The starting design is a helical minibinder of 71 residues, set against an AraC-type arabinose-binding/dimerisation domain-containing protein from Eurotiomycetes. Nothing here is tested at the bench: the structures and all effects on binding are a model's predictions.

Target sequence: MTSSARAQDENLVRSWGFSTVFTWRDEPDTYYPPHSHNGLTTHLIRHGTLTIAFPKDGGAKKMYGPGSRIDVDAGQLHEVWIGYEGCEYVIGE

Starting binder: SIEEARKHVKSLSPDDLKEFKQLIKEFADGDGKEEEASNKLKKFLFAKFGLPVDEKSLYKVVKPFIAVIMQ

Predicted starting complex, target first:
Amino acid sequence: MTSSARAQDENLVRSWGFSTVFTWRDEPDTYYPPHSHNGLTTHLIRHGTLTIAFPKDGGAKKMYGPGSRIDVDAGQLHEVWIGYEGCEYVIGE
Amino acid sequence: SIEEARKHVKSLSPDDLKEFKQLIKEFADGDGKEEEASNKLKKFLFAKFGLPVDEKSLYKVVKPFIAVIMQ
Repeated sequence: MTSSARAQDENLVRSWGFSTVFTWRDEPDTYYPPHSHNGLTTHLIRHGTLTIAFPKDGGAKKMYGPGSRIDVDAGQLHEVWIGYEGCEYVIGE
Repeated sequence: SIEEARKHVKSLSPDDLKEFKQLIKEFADGDGKEEEASNKLKKFLFAKFGLPVDEKSLYKVVKPFIAVIMQ
């Protein structure tokens, strides 16, 4: 079930120093209103697109596709829009 | 909602939070143990947060928790 490519991406994120690593998939057009969390997190996009904005840093939206790494600092407020194809990404924490 | 999820997460002990993250990971992995992972996660949600969640609602209920904890 887990492909070697998925496992390789998860291993890559572990090699960056994240101890909790898993692949998450959001349905098309999923929206996350502004939120934050206590720890540094990373997101490695595997499929689809994810658009993110940082309201406290100007709020400019930036879309990311496969291969992109997106880091969110502890406490950093962010807002997320999942693309029309959905988005699969490896979360590291 | 994200606000409600944050309140629930704050109520967890460090050990319970570690367990919760592991259960979310197992739910997301989908490695042929999806039913077992879903059942464990549903039990945790009920035991710790009082949330009775069925299989159809599980993804939607878990999503705000992921946002608060690790997204």

Binder helices 2 and 4 lie across the target's strands, covering its Phe22, Trp24 and Tyr32. Binder Lys21 forms a salt bridge with target Glu93, while helix 1 and the terminal Gln71 reach the target loop running from Pro33 to His37. Each step makes one swap in the template, meaning the best design so far.

## Step 1: Y59L

With Y59L in helix 4, computed binding goes down. Binder Tyr59 rests against target Trp24 and Glu27 and hydrogen-bonds to Asp26. Leucine has neither the ring nor the hydroxyl, which may explain the loss, though the variant cannot be placed reliably. Tyr59 stays.

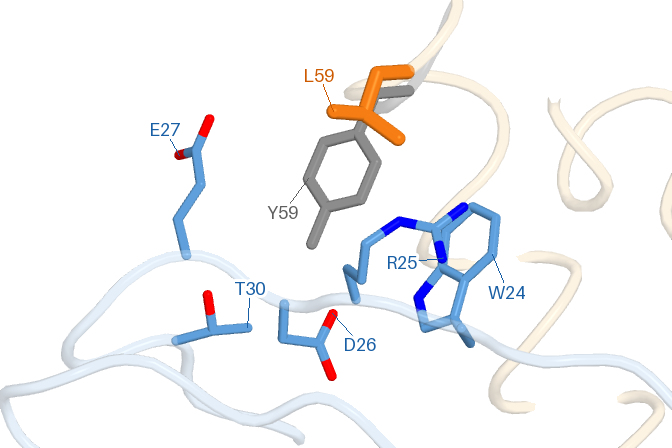
Y59L near target Trp24, Asp26 and Glu27, with the old side chain gray, the new one orange and target residues blue. Here and below, any dashes link polar atoms that lie close in one sampled model; only those that persist from model to model count as bonds in the text.

## Step 2: M70Q

Predicted affinity falls sharply with M70Q, and the swap is dropped. Binder Met70, at the end of helix 4, lies against target Phe22, Ile91 and Glu93. Glutamine's position is uncertain, but its polar amide probably suits the greasy phenylalanine and isoleucine poorly.

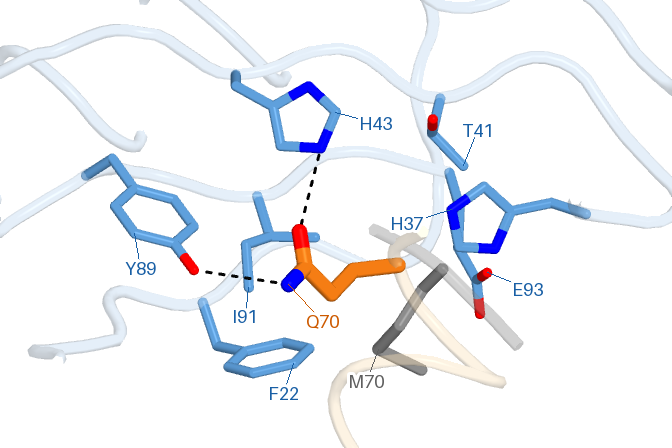
M70Q among target residues including Phe22, Ile91 and Glu93.

## Step 3: A67Q

A67Q greatly reduces predicted binding, so alanine remains. Binder Ala67 tucks its methyl group between helix 4 and target Tyr32 and His35. No dependable arrangement emerges for glutamine, which may be too long for this space.

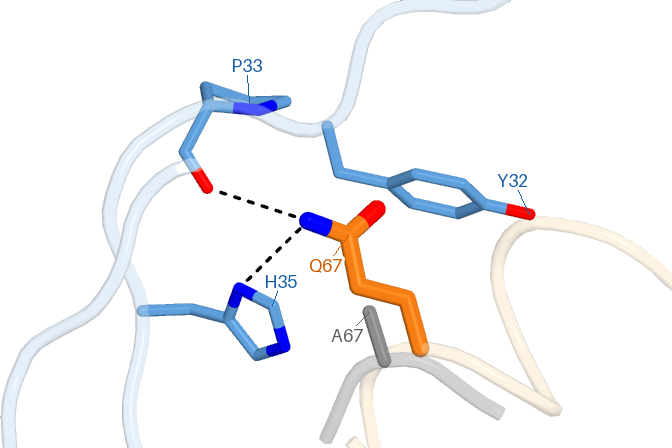
A67Q beside target Tyr32, Pro33 and His35.

## Step 4: D31E

After D31E, predicted binding is essentially unchanged. Binder Asp31 sits in a loop with no lasting target contact, and the longer glutamate only grazes target Arg6. Extending the same negative charge seems to add little, and the template keeps aspartate.

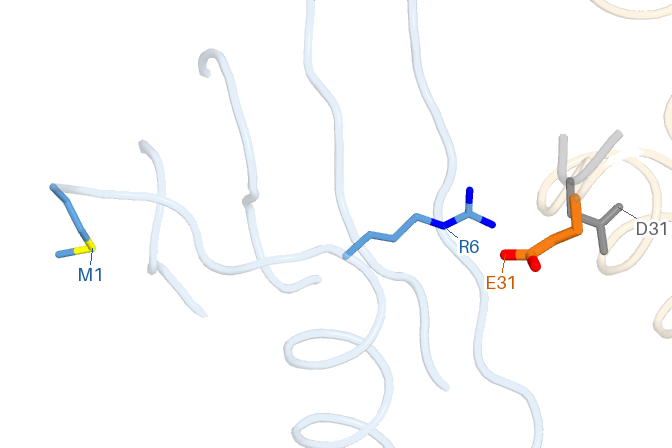
D31E with target Met1 and Arg6.

## Step 5: F27I

Computed binding goes down steeply with F27I in helix 2. Binder Phe27 leans on target Trp24, and the isoleucine variant has no trustworthy placement. A shorter, branched side chain probably cannot replace the contact between two aromatic rings. The swap is discarded.

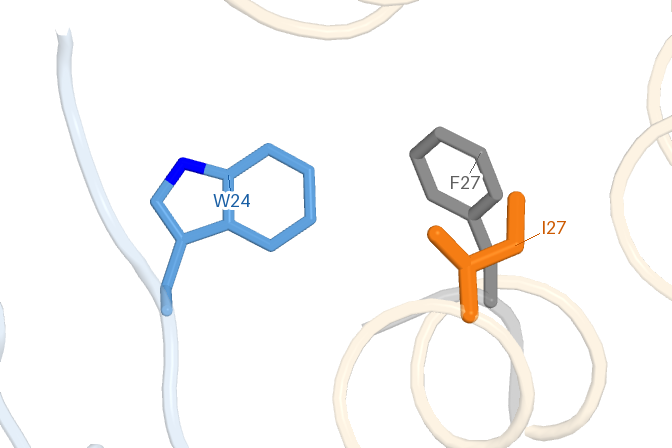
F27I next to target Trp24.

## Step 6: F27Y

F27Y leaves predicted binding about the same. Tyrosine meets target Trp24 as phenylalanine does, although binder Tyr59 loses its hydrogen bond to target Asp26. Taken with the isoleucine result, this suggests that the ring matters and the hydroxyl is merely tolerated. The template retains Phe27.

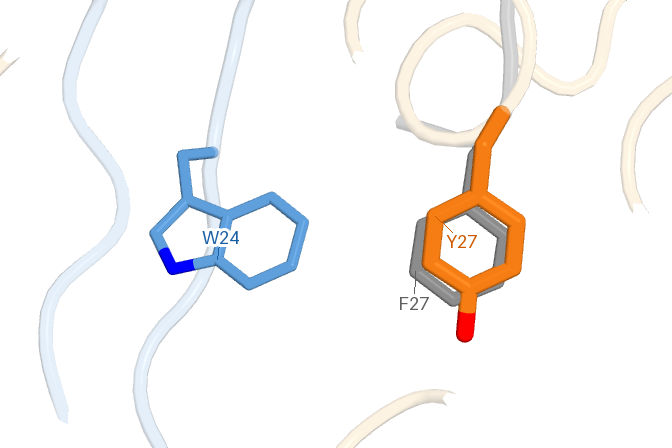
F27Y next to target Trp24.

## Step 7: V68A

Predicted affinity rises with V68A, which becomes the template. Both side chains at this helix 4 position only brush target Ser36 and His37. Elsewhere, binder Gln71 gains packing against target Tyr89, binder Tyr59 loses its hydrogen bond to target Asp26, and binder Ala67 leaves target His35. The smaller residue may let the helix end settle differently, but these mixed changes do not clearly explain the gain.

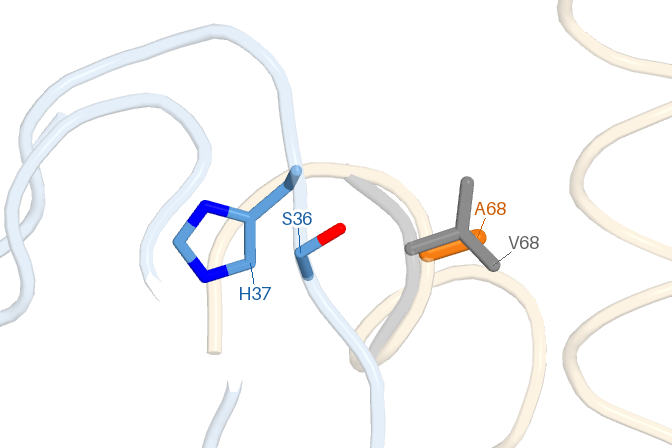
V68A beside target Ser36 and His37.

## Step 8: A67M

Adding A67M makes predicted affinity fall a long way, and Ala67 is kept. In the template, this alanine touches target Tyr32; where methionine would sit is unclear. Since polar glutamine and nonpolar methionine both do badly here, size is a likelier cause than polarity.

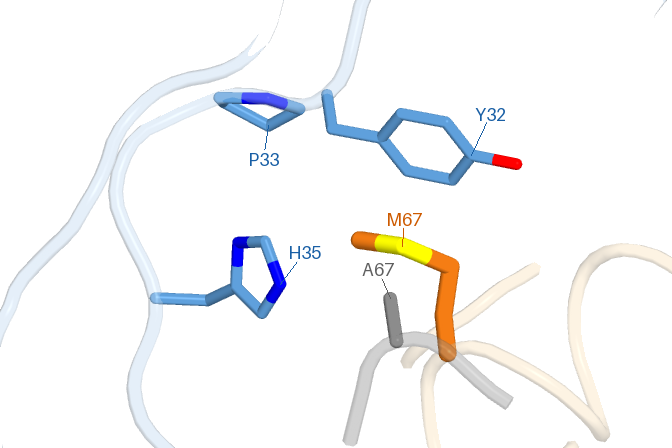
A67M beside target Tyr32, Pro33 and His35.

## Step 9: K21I

Predicted binding is strongly reduced by K21I in helix 2. Binder Lys21 both lies against target Glu93 and pairs with its charge, whereas isoleucine just skims target Thr20. Binder Gln71 also loses its packing with target Tyr89. The missing salt bridge is a plausible main cost, and lysine stays.

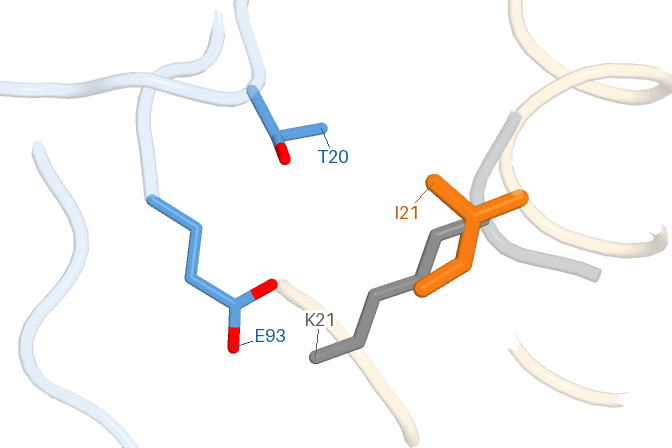
K21I with target Thr20 and Glu93.

## Step 10: K21R

K21R sends computed binding far down and is set aside. Arginine keeps the positive charge, yet the modelled complex is too uncertain to show whether it pairs with target Glu93. Charge alone is apparently insufficient: lysine's reach and compact amino group may fit where a broad guanidinium group does not.

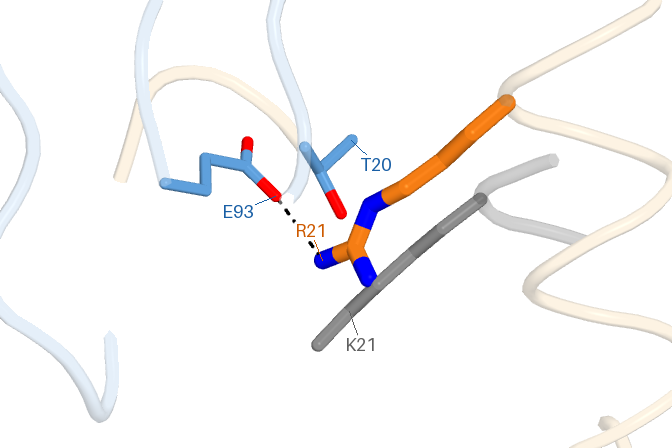
K21R with target Thr20 and Glu93.

## Step 11: I24H

With I24H, predicted affinity falls heavily. Binder Ile24 offers target Phe22 a hydrocarbon surface from helix 2. The variant's binding geometry is unresolved, but histidine's polar ring probably matches that surface less well. The template keeps isoleucine.

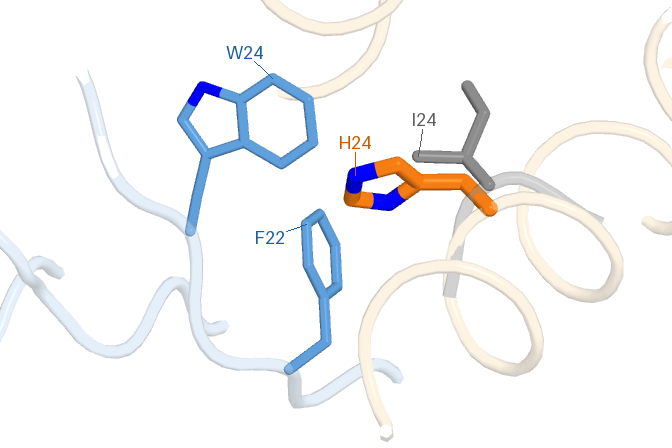
I24H, laid onto the template's pose, with target Phe22 and Trp24.

## Step 12: I66S

Computed binding goes down by a wide margin with I66S, so Ile66 remains. This helix 4 residue presses against target Trp24 in the template. Serine is small and polar and would probably leave that ring poorly covered, although its contacts cannot be read with confidence.

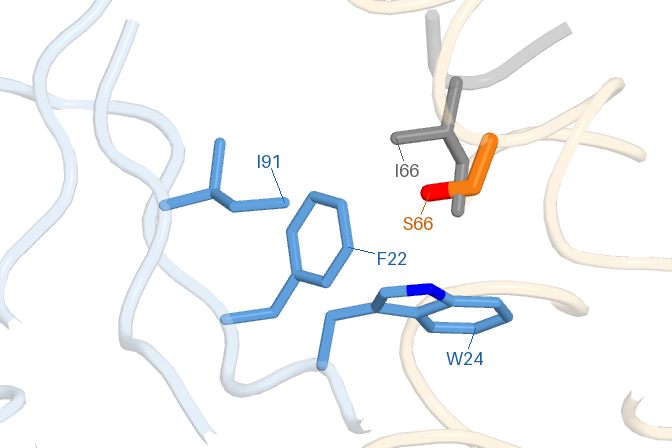
I66S near target Phe22, Trp24 and Ile91.

## Step 13: M70F

Predicted affinity rises sharply with M70F, which joins V68A in the template. Phenylalanine keeps methionine's contacts with target Phe22, Ile91 and Glu93 and adds Thr20, while its backbone now hydrogen-bonds to target Thr41 and His43. Binder Ile66 also gains contact with target Phe22, and binder Gln71 with target Val80.

A large, rigid ring plausibly fills this site better and seats the neighbouring backbone. Together with M70Q, the result points to a preference for nonpolar bulk. It also shows that a position sensitive to one swap can still be improved by another.

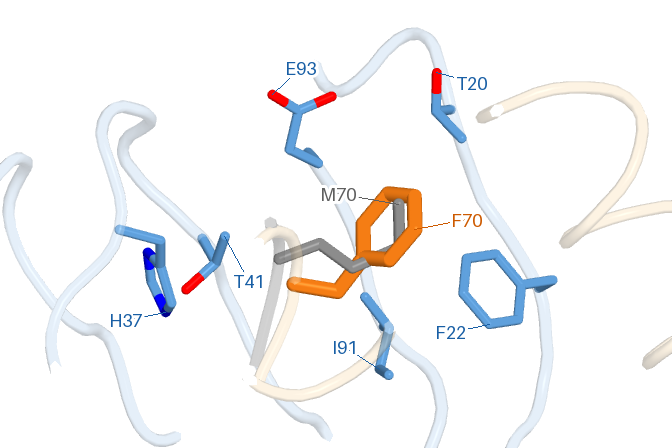
M70F among target Thr20, Phe22, His37, Thr41, Ile91 and Glu93.

## Step 14: K21Y

K21Y leaves predicted binding much reduced and is not kept. Tyrosine makes only glancing contact with target Thr20 and Glu93, and the salt bridge disappears. New hydrogen bonds from binder Ala28 and Tyr59 to target Arg6 and Asp26, respectively, do not compensate, nor does binder Val62 meeting target Trp24. All three replacements suggest that this site depends on lysine's particular charge and shape.

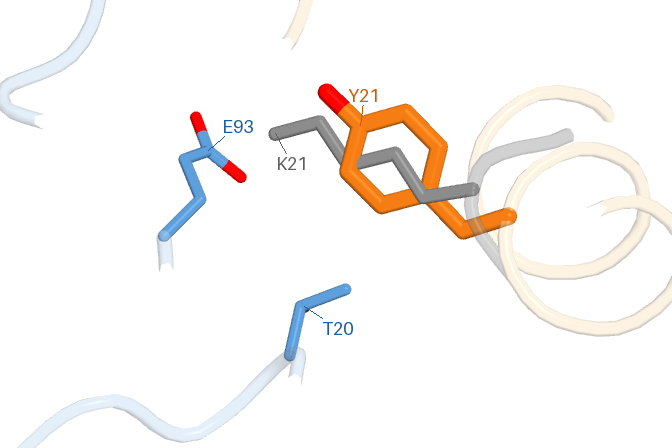
K21Y with target Thr20 and Glu93.

## Step 15: S11K

Predicted binding is about level after S11K in helix 1. Neither serine nor lysine holds a consistent contact with the target, so the added charge probably has no partner to act on. Ser11 stays.

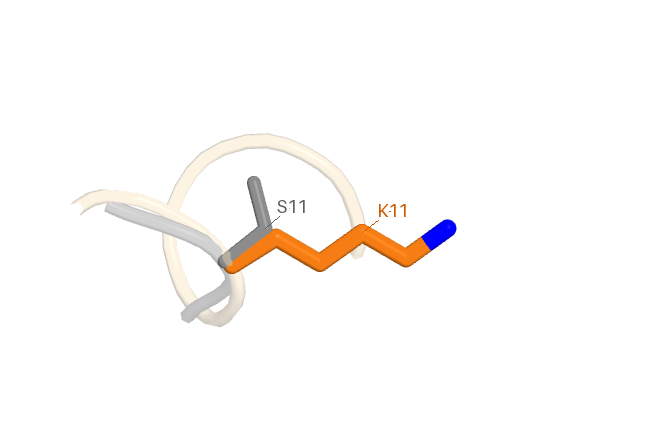
S11K, with no target residue close enough to be drawn.

## Step 16: K63R

With K63R in helix 4, predicted affinity holds roughly steady. Binder Lys63 lies along target Thr30 and Tyr32. Arginine keeps only the Tyr32 contact, while binder Val62 picks up target Trp24. These changes may offset each other, and the template retains lysine. The same exchange is costly at position 21, so how conservative a swap is depends on its site.

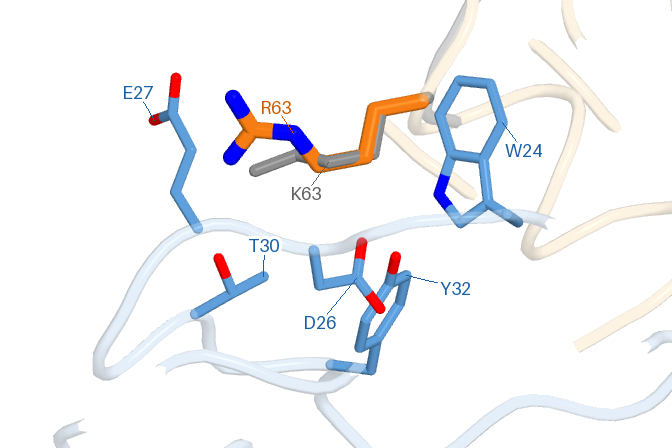
K63R near target residues including Trp24, Thr30 and Tyr32.

## Step 17: A28K

A28K in helix 2 brings a large fall in predicted affinity and is rejected. Binder Ala28 fits against both target Phe22 and Trp24, but lysine contacts only Trp24. Binder Ala67 regains target His35, while binder Gln71 loses its hydrogen bond to that histidine and its packing with target Tyr89. A long, charged side chain probably disturbs the close fit over the aromatic rings.

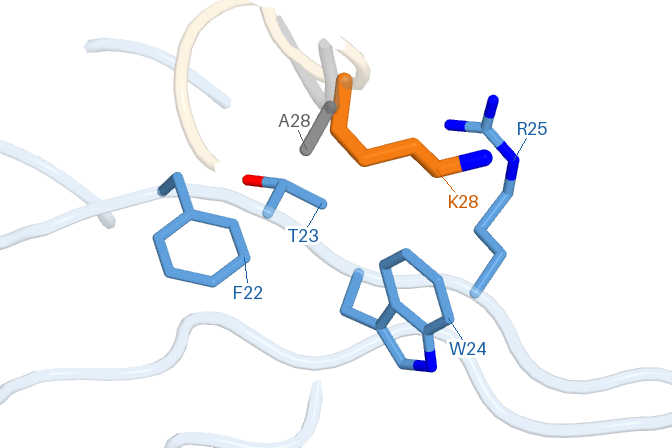
A28K beside target Phe22, Thr23, Trp24 and Arg25.

## The resulting design

The best design carries V68A+M70F. Its predicted binding is greatly improved over the start, and its interface is modelled with confidence.

Final binder: SIEEARKHVKSLSPDDLKEFKQLIKEFADGDGKEEEASNKLKKFLFAKFGLPVDEKSLYKVVKPFIAAIFQ

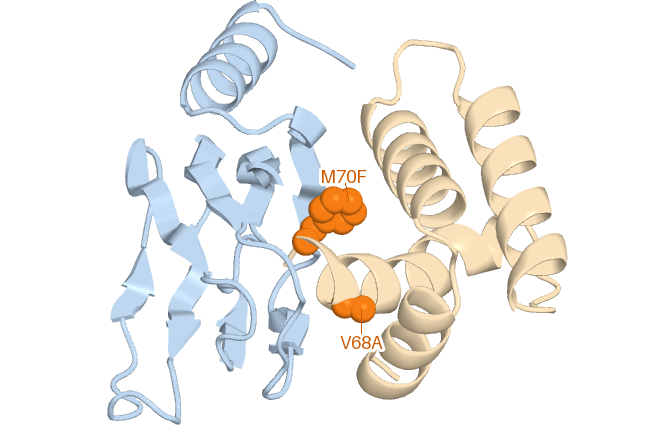
The whole final complex, with the target pale blue, the binder pale orange and the side chains changed by V68A+M70F as orange spheres.

## What this target wants

The predictions favor close, nonpolar cover for target Phe22, Trp24 and Ile91. On the binder, that means phenylalanine at 70, an aromatic ring at 27, and hydrophobic side chains such as isoleucine at 24 and 66. Tyrosine is preferred to leucine at 59. Alanine suits the tight approaches at 28 and 67, and does better than valine at 68 for less evident reasons.

Among polar contacts, the predictions favor lysine specifically at binder position 21, opposite target Glu93. Binder Gln71 hydrogen-bonds to target His35, His37, His78 and Tyr89 in the final model, though no swap tests its importance. The changes to avoid are polar replacements at binder positions 24, 66 and 70, long side chains at 28 and 67, and loss of the ring at 27 or the lysine at 21. The swaps tried at 11, 31 and 63 make little difference to computed binding.